The target is a beta-lactamase from Haloarculaceae.

Target sequence: MTLATVATDWEHDRRGVPADEVDDVPDDATTWACLGRTNENDVPTAITIYNANGDGGYVTVAVDNDLEGVEEYNNIGAAAVGAMDLMDEYGASE

Starting minibinder sequence: MLTIKMPLAPGLDAYFIKEDGRYFLVAYFDGEEILPAKEVDADNSDYVQSLIEEAIEIYEELLQ

Modelled complex:
């Protein structure tokens, strides 16, 4: 039985920050997903997954339009799992 | 339930799903399931990558 206990307020965003605008992400990386939510105080959080091909995957977290962190992963699959953990962390800790 | 859609190639989409603390990966080509849902471990990125590579191999065989 599927339970939707998190993520109902995360939306797949139609925009994302291009990789060449993020210092710690390779300039030629491709944005694969951007997920966004807004908390009760209208503070947005965006989690972006970049595919850097041979350089692995990168996940960024921006809160209130400020980059809080960049996580590097060995591959895009690991990046996707990491992004899901961040979605739980930023969704649950509000 | 969390779901992330990741386009791996033209027409090939991988879906990563987190449900009740369990992670799953499934892949579709043009809406048809080509990699059945497989439970994955968040700490075993090599297995996750191997599933992605398997989905790509199946996809490439279908294009031939």
């Amino acid at each position: 039985m599927t339970l939707a206990t998190v993520a109902t307020d995360w939306e797949h965003d139609r925009r994302g920050v291009p990789a060449d605008e993020v210092d710690d992400v390779p300039d030629d990386a491709t944005t694969w997903a951007c997920l966004g939510r807004t908390n009760e105080n209208d503070v947005p959080t965006a989690i972006t997954i970049y595919n850097a091909n041979g350089d692995g995957g990168y996940v960024t977290v921006a809160v209130d339009n400020d980059l809080e962190g960049v996580e590097e992963y060995n591959n895009i699959g690991a990046a996707a799992v990491g992004a899901m953990d961040l979605m739980d962390e930023y969704g649950a800790s509000e | 339930m969390l779901t992330i859609k990741m386009p791996l190639a033209p027409g090939l989409d991988a879906y990563f799903i987190k449900e009740d603390g369990r992670y799953f990966l499934v892949a579709y080509f043009d809406g048809e399931e080509i990699l059945p849902a497989k439970e994955v471990d968040a700490d075993n990125s090599d297995y996750v990558q191997s599933l992605i590579e398997e989905a790509i191999e199946i996809y490439e065989e279908l294009l031939q």

All structures and binding effects described here are computed predictions, and nothing has been measured.

The first variant changes binder Met6 to Leu, in the first strand, and predicted affinity is higher. Methionine lies against target Trp32 and Ile76, whereas leucine keeps Trp32 and trades Ile76 for Ala80. Elsewhere, binder Ser45 loses contact with target Ala78. A shorter, branched side chain may fit this hydrophobic patch better than flexible methionine. This variant becomes the parent sequence, the design on which further changes are made and against which they are judged.

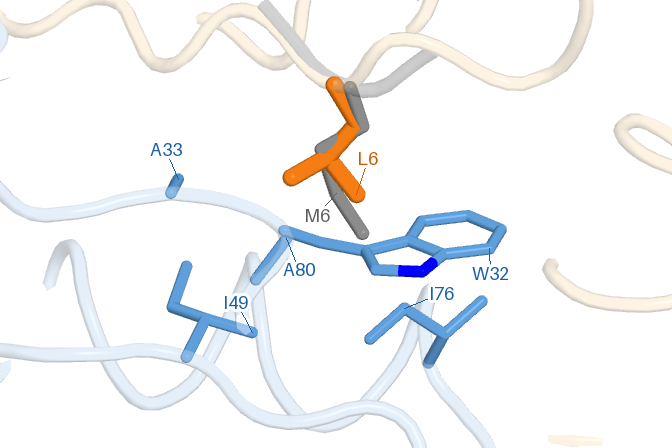
Binder Met6 to Leu near target Trp32, Ile76 and Ala80, with the old side chain gray, the new one orange and target residues blue. Throughout, dashed lines are the polar contacts of just the one model drawn; the discussion ignores those that don't recur across predictions.

Changing binder Thr3 to Val, in the same strand, leaves predicted affinity about the same. Threonine only grazes target His12, Leu35 and Met87, while valine forms a backbone hydrogen bond to His12. That bond uses main-chain atoms and the two side chains are similar in shape, which may be why the swap matters little. The parent sequence keeps Thr3.

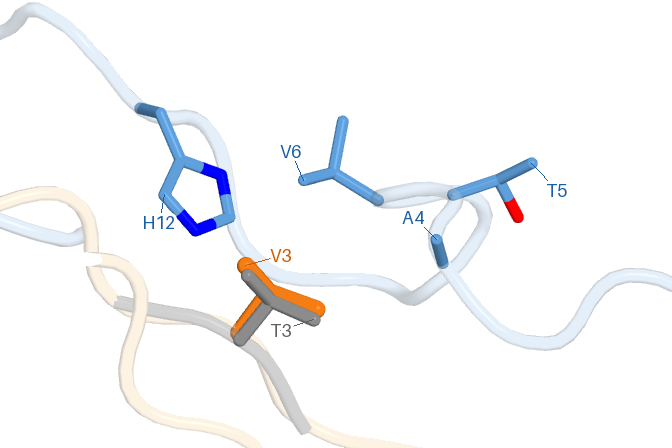
Binder Thr3 to Val, with target Ala4, Thr5, Val6 and His12.

A variant combining binder Leu2 to Ala and Phe16 to Met scores below the parent sequence. Leu2, in the first strand, rests on Met84, Met87 and Asp88 of a target helix that alanine hardly reaches. Phe16, in the second strand, covers target Gly77, Ala80 and Met84, and methionine retains only Met84. Binder Tyr23 also stops packing against target Asp85, although binder Ser45 regains target Ala78. Thinner coverage of the helix is a likely cause, but the two changes cannot be judged separately. Neither is kept.

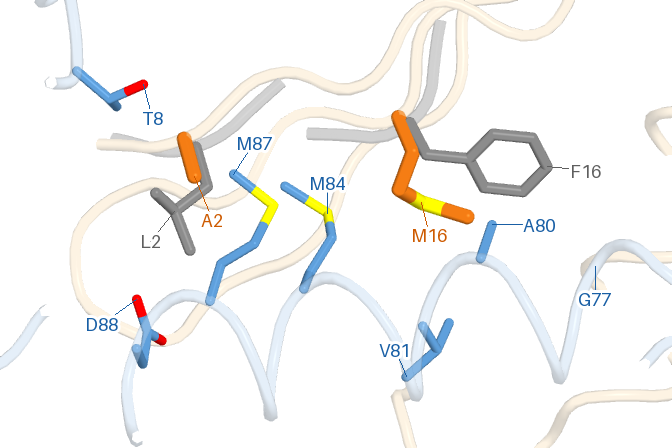
Binder Leu2 to Ala and Phe16 to Met, with target Gly77, Ala80, Met84, Met87 and Asp88.

With binder Ile4 to Val and Val48 to Ile, the modelled interface improves greatly. In the first strand, the smaller Val4 keeps target Leu35 and Met84 but gives up Ile49, Ala83 and Met87. In the binder's helix, Ile48 sits on target Gly77 just as valine did, and elsewhere binder Leu6 picks up target Ile76. These contacts do not readily explain so large a gain, and neither change can be credited alone. Both enter the parent sequence.

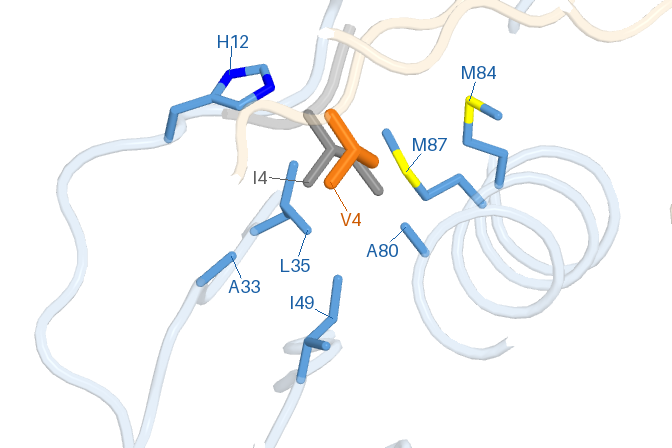
Binder Ile4 to Val, with target Leu35, Ile49, Met84 and Met87.

Binder Lys5 to Arg together with Tyr15 to Ile is predicted to be harmless, but brings no gain. Lys5, in the first strand, only brushes target Trp32 and Ala33, whereas arginine forms a salt bridge with target Asp13. In the second strand, isoleucine loses the contact that Tyr15 makes with target Leu3, and binder Met1 also leaves target Val6. The new charge pair and the lost packing may cancel out. The parent sequence stays as it is.

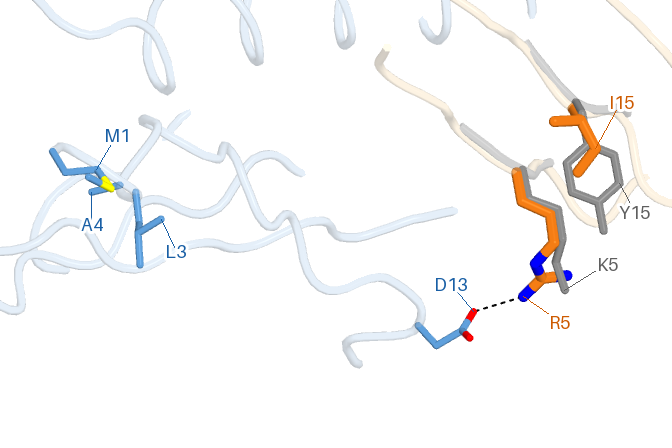
Binder Lys5 to Arg and Tyr15 to Ile, with target Met1, Leu3, Ala4 and Asp13.

The next variant carries binder Leu2 to Met, Lys18 to Leu, Gly31 to Leu and Ile48 to Trp, and its predicted affinity is far lower. It cannot be placed reliably on the target, so only the old contacts offer clues. Leucine cannot replace the salt bridges from Lys18 to target Asp85 and Asp88, and tryptophan may be too bulky where Ile48 meets target Gly77. Leu2 also lies on the target helix, while the loop residue Gly31 has no stable partner. All four changes are discarded.

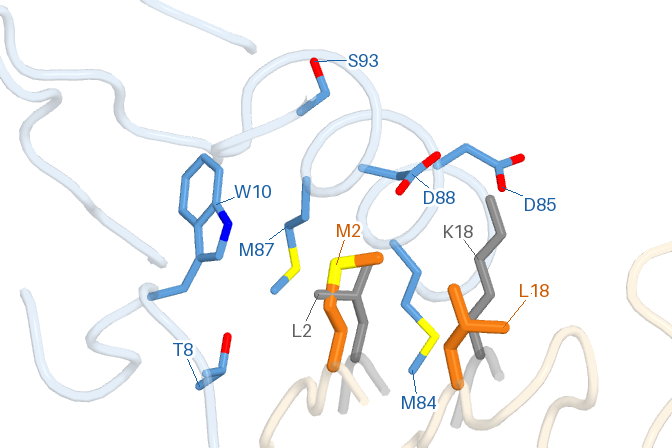
Binder Leu2 to Met and Lys18 to Leu, with target Met84, Asp85, Met87 and Asp88.

On its own, binder Lys18 to Asn is predicted to be harmful. From the second strand, lysine lies along target Met84 and pairs its positive charge with Asp85 and Asp88. The short, neutral asparagine keeps only Met84. Nearby, binder Tyr23 gains contact with that methionine and binder Leu2 loses it. The result suggests that this acidic end of the target helix favors a long, positively charged partner, and Lys18 stays.

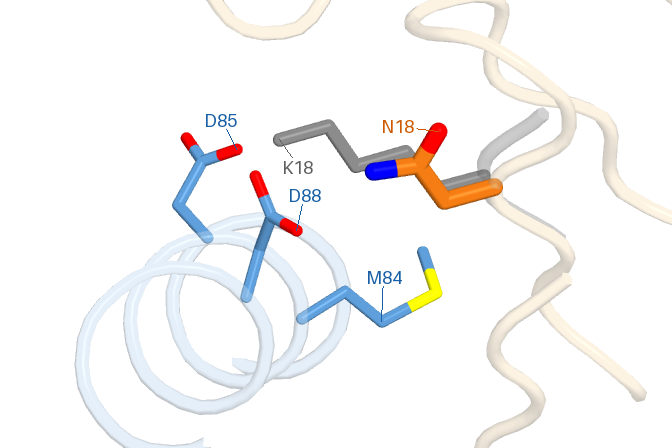
Binder Lys18 to Asn, with target Met84, Asp85 and Asp88.

When binder Leu2 to Val, Phe16 to Asn, Lys18 to Tyr and Ile52 to Leu are combined, the variant underperforms severely in silico. No dependable binding arrangement emerges. In the parent sequence, Leu2, Phe16 and Lys18 all converge on target Met84, while Ile52 in the binder's helix only skims target Ile76 and Gly77. Losing both the nonpolar ring and the positive charge plausibly undermines the contact with the target helix, though no single change can be blamed. None is carried forward.

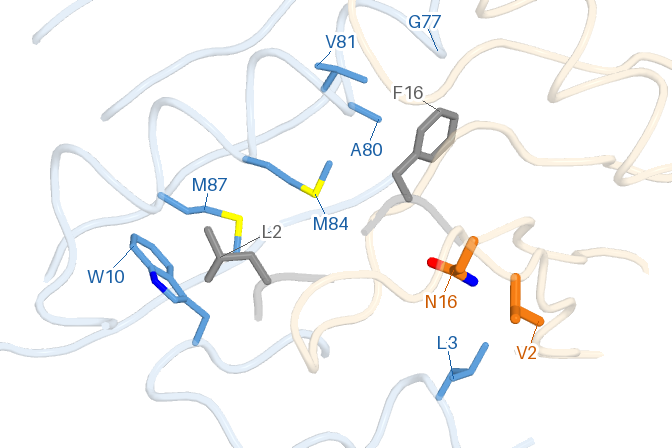
Binder Leu2 to Val and Phe16 to Asn, overlaid on the parent sequence's pose, with target Gly77, Ala80, Val81, Met84 and Met87.

Pairing binder Phe16 to Pro with Ile48 to Val gives a much lower predicted affinity. The variant's position on the target is uncertain. Phe16 spans target Gly77, Ala80, Val81 and Met84, a surface that proline is too small to cover. Proline also lacks a backbone amide hydrogen and may distort the strand. Valine at position 48 was compatible with a modelled complex in the starting design, so proline is the likelier cause. The parent sequence is retained.

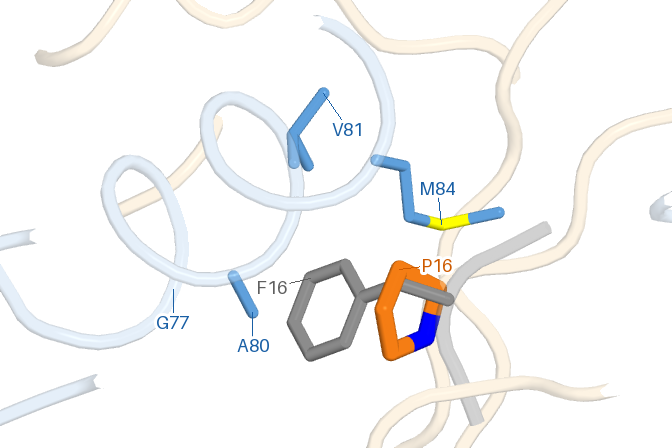
Binder Phe16 to Pro, with target Gly77, Ala80, Val81 and Met84.

Binder Tyr23 to Leu, in the third strand, makes the modelled interface deteriorate sharply. Tyrosine touches target Val81 and Asp85 and hydrogen bonds to the latter, while leucine contacts only Met84. The effects spread: binder Leu2 loses target Met84 and Asp88, and binder Leu6 loses target Ile76. A new backbone hydrogen bond from binder Lys5 to target His12 and contact between binder Leu8 and target Trp32 do not compensate. Tyrosine's ring and hydroxyl may help seat the sheet against the target helix, and it is kept.

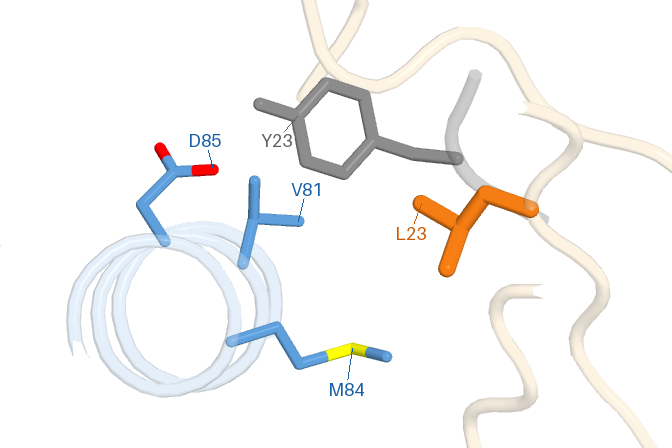
Binder Tyr23 to Leu, with target Val81, Met84 and Asp85.

A variant with binder Pro7 to Arg, Phe16 to Leu, Lys18 to Arg and Glu53 to Tyr scores above the parent sequence. Pro7, in the first strand, simply rests on target Trp32. Arginine makes a backbone-to-backbone hydrogen bond with that residue and a salt bridge with target Asp13, which binder Lys5 now pairs with too. Leu16 keeps target Ala80, Val81 and Met84 but not Gly77, and Arg18 keeps target Met84 and the salt bridge to Asp88 but not the one to Asp85. In the binder's helix, Tyr53 lightly touches target Trp32, Asn51 and Ile76, where glutamate had no lasting contact.

Some packing is lost, as binder Leu2, Val4 and Leu6 loosen from target Asp88, Leu35 and Trp32, respectively. The new polar bonds along the first strand may outweigh this, although the changes are not tested separately. All four join the parent sequence.

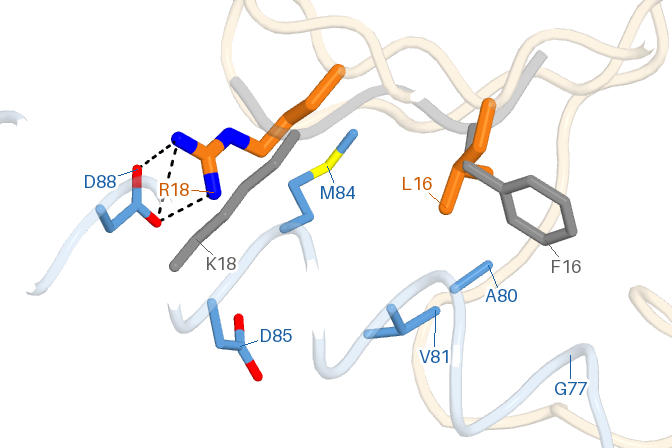
Binder Phe16 to Leu and Lys18 to Arg, with target Ala80, Val81, Met84, Asp85 and Asp88.

Changing binder Ala37 to Pro is predicted to be neutral. This loop position makes no consistent contact with the target as either residue, and the loop presumably accommodates proline's rigid backbone without disturbing the interface. Ala37 remains.

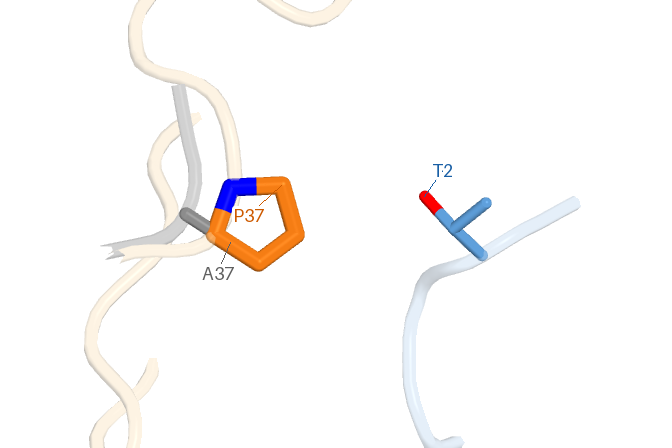
Binder Ala37 to Pro, with target Thr2.

With binder Gln49 to Asn, in the helix, the variant scores about level with the parent sequence. Both amides touch target Asn75 and hydrogen bond to the backbone of target Ile76. The shorter asparagine no longer packs against Ile76, but binder Ile52 takes up that contact, while binder Ser45 loses its hydrogen bond to target Asn75. Preserving the amide's main interactions probably keeps the balance even. Gln49 is retained.

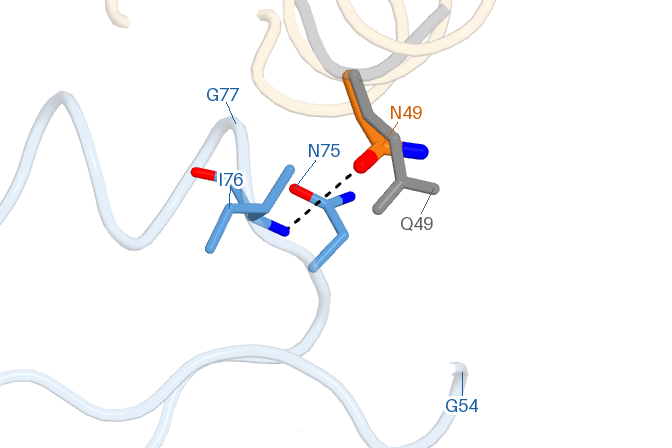
Binder Gln49 to Asn, with target Gly54, Asn75, Ile76 and Gly77.

Binder Leu6 to Asn, Ile17 to Met, Tyr23 to Asn and Ile48 to Asp are together predicted to be very harmful. The variant has no trustworthy placement on the target. In the parent sequence, Leu6 lightly contacts target Trp32, Ala33, Ile49 and Ala80, Ile17 grazes target Met84, Tyr23 leans on that same methionine, and Ile48 covers target Gly77. Three of the changes put polar or charged groups against largely nonpolar surface, where shedding their water would probably be costly. The whole set is dropped.

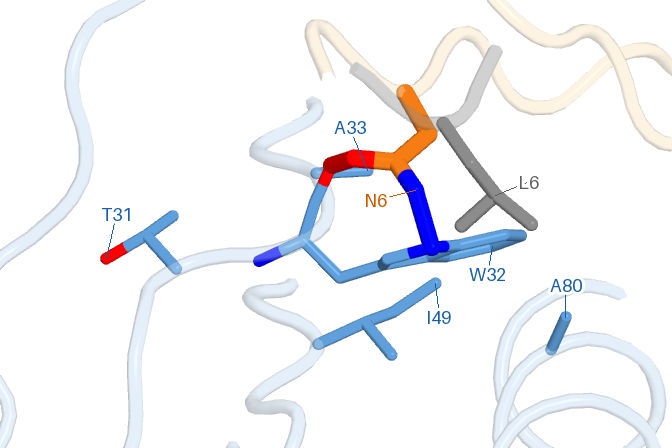
Binder Leu6 to Asn, with target Trp32, Ala33, Ile49 and Ala80.

After the single change of binder Leu16 to Gln, predicted affinity is far lower. Leucine nestles against target Ala80, Val81 and Met84, and with glutamine the complex can no longer be modelled with confidence. The two side chains are broadly similar in size, so polarity is the likely problem: these nonpolar target side chains offer an amide no good hydrogen-bonding partner. The parent sequence keeps Leu16.

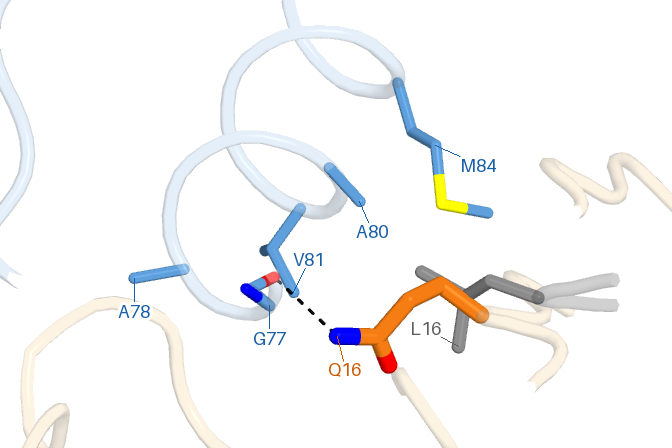
Binder Leu16 to Gln, with target Gly77, Ala80, Val81 and Met84.

The combination of binder Arg7 to Tyr, Leu16 to Thr, Ser45 to Asn and Gln49 to Thr underperforms in silico. Tyr7 preserves the backbone bond with target Trp32 and lies against target His12 and Arg14, but neither it nor binder Lys5 forms a salt bridge with target Asp13. Thr16 holds only target Met84. In the binder's helix, Asn45 keeps target Ala78 but loses the hydrogen bond to Asn75, while Thr49 bonds to target Asn75 and the Gly77 backbone in place of the Ile76 backbone. Binder Tyr53 adds a hydrogen bond to target Asn53. These new bonds apparently fail to offset the lost charge pairing and nonpolar cover, and the changes are not adopted.

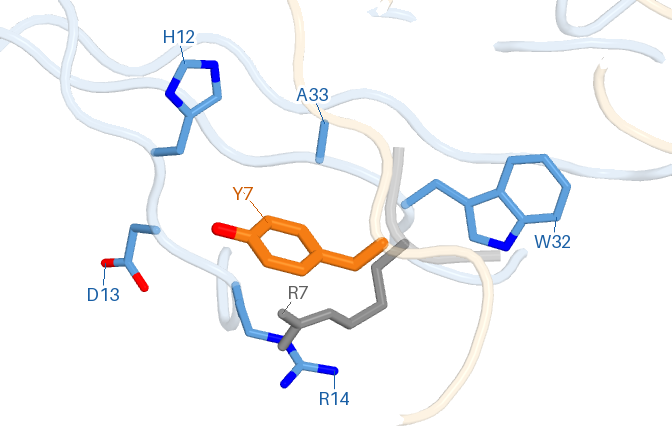
Binder Arg7 to Tyr, with target His12, Asp13, Arg14 and Trp32.

Binder Met1 to Ser with Lys5 to Arg leaves predicted affinity essentially unchanged. At the start of the chain, Met1 has no regular partner and serine merely brushes target Thr5. Lys5 touches target His12 and forms a salt bridge with Asp13, whereas arginine gives up Asp13 and hydrogen bonds to His12. One polar interaction seems to substitute for another, and the parent sequence stands.

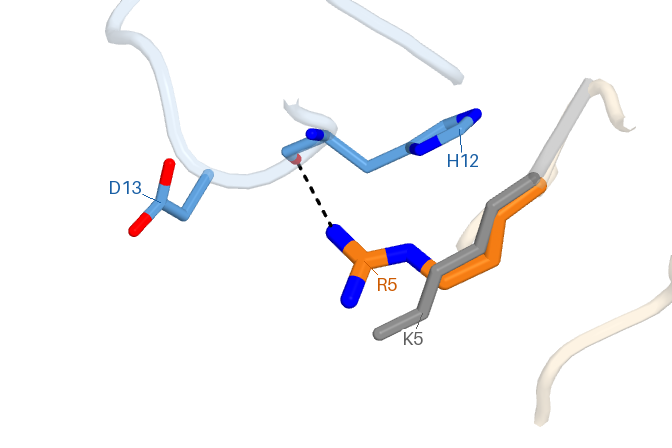
Binder Lys5 to Arg, with target His12 and Asp13.

The best design overall carries Ile4 to Val, Met6 to Leu, Pro7 to Arg, Phe16 to Leu, Lys18 to Arg, Val48 to Ile and Glu53 to Tyr. It scores far above the starting design, and its interface is predicted with confidence.

Final sequence: MLTVKLRLAPGLDAYLIREDGRYFLVAYFDGEEILPAKEVDADNSDYIQSLIYEAIEIYEELLQ

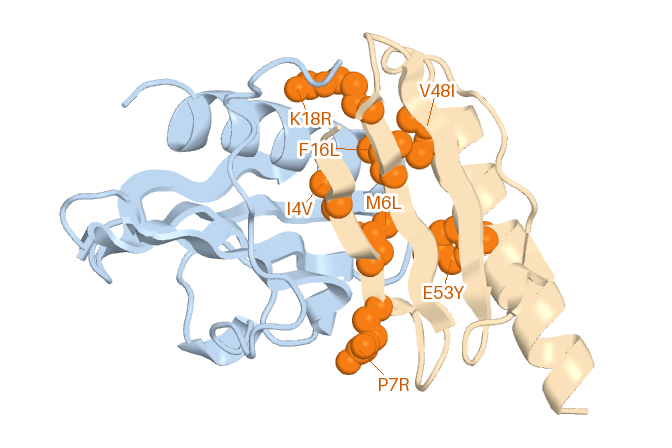
The final complex, with the target pale blue, the binder pale orange and side chains that differ from the start shown as orange spheres.

Against this target, the predictions favor nonpolar cover for the target helix from Gly77 to Met87, centered on Met84. Binder position 16 is the clearest case, with leucine or phenylalanine suiting the patch at target Ala80, Val81 and Met84. Binder Leu2, Val4 and Tyr23 gather around the same methionine, and tyrosine is strongly preferred to leucine at position 23. Leucine is favored over methionine at binder position 6, and Val4 and Ile48 are favored as a pair, with Ile48 lying over target Gly77.

Around this core, the models favor long, positively charged side chains: lysine or arginine at binder position 18 for target Asp88, and Lys5 and Arg7 for target Asp13, though the evidence for Arg7 comes only from combined changes. The binder's first strand offers backbone hydrogen bonds to target His12 and Trp32, and binder Leu8, Ile52 and Ile56 surround that tryptophan. Polar binder residues Ser45, Asp46 and Gln49 meet the target loop at Asn75 and Ile76. The predictions argue against a polar residue at binder position 16, a short neutral one at 18 and the loss of Tyr23. Less certainly, because they appear only alongside other changes, proline at 16, a smaller residue at 2 and a bulky or charged one at 48 are also best avoided.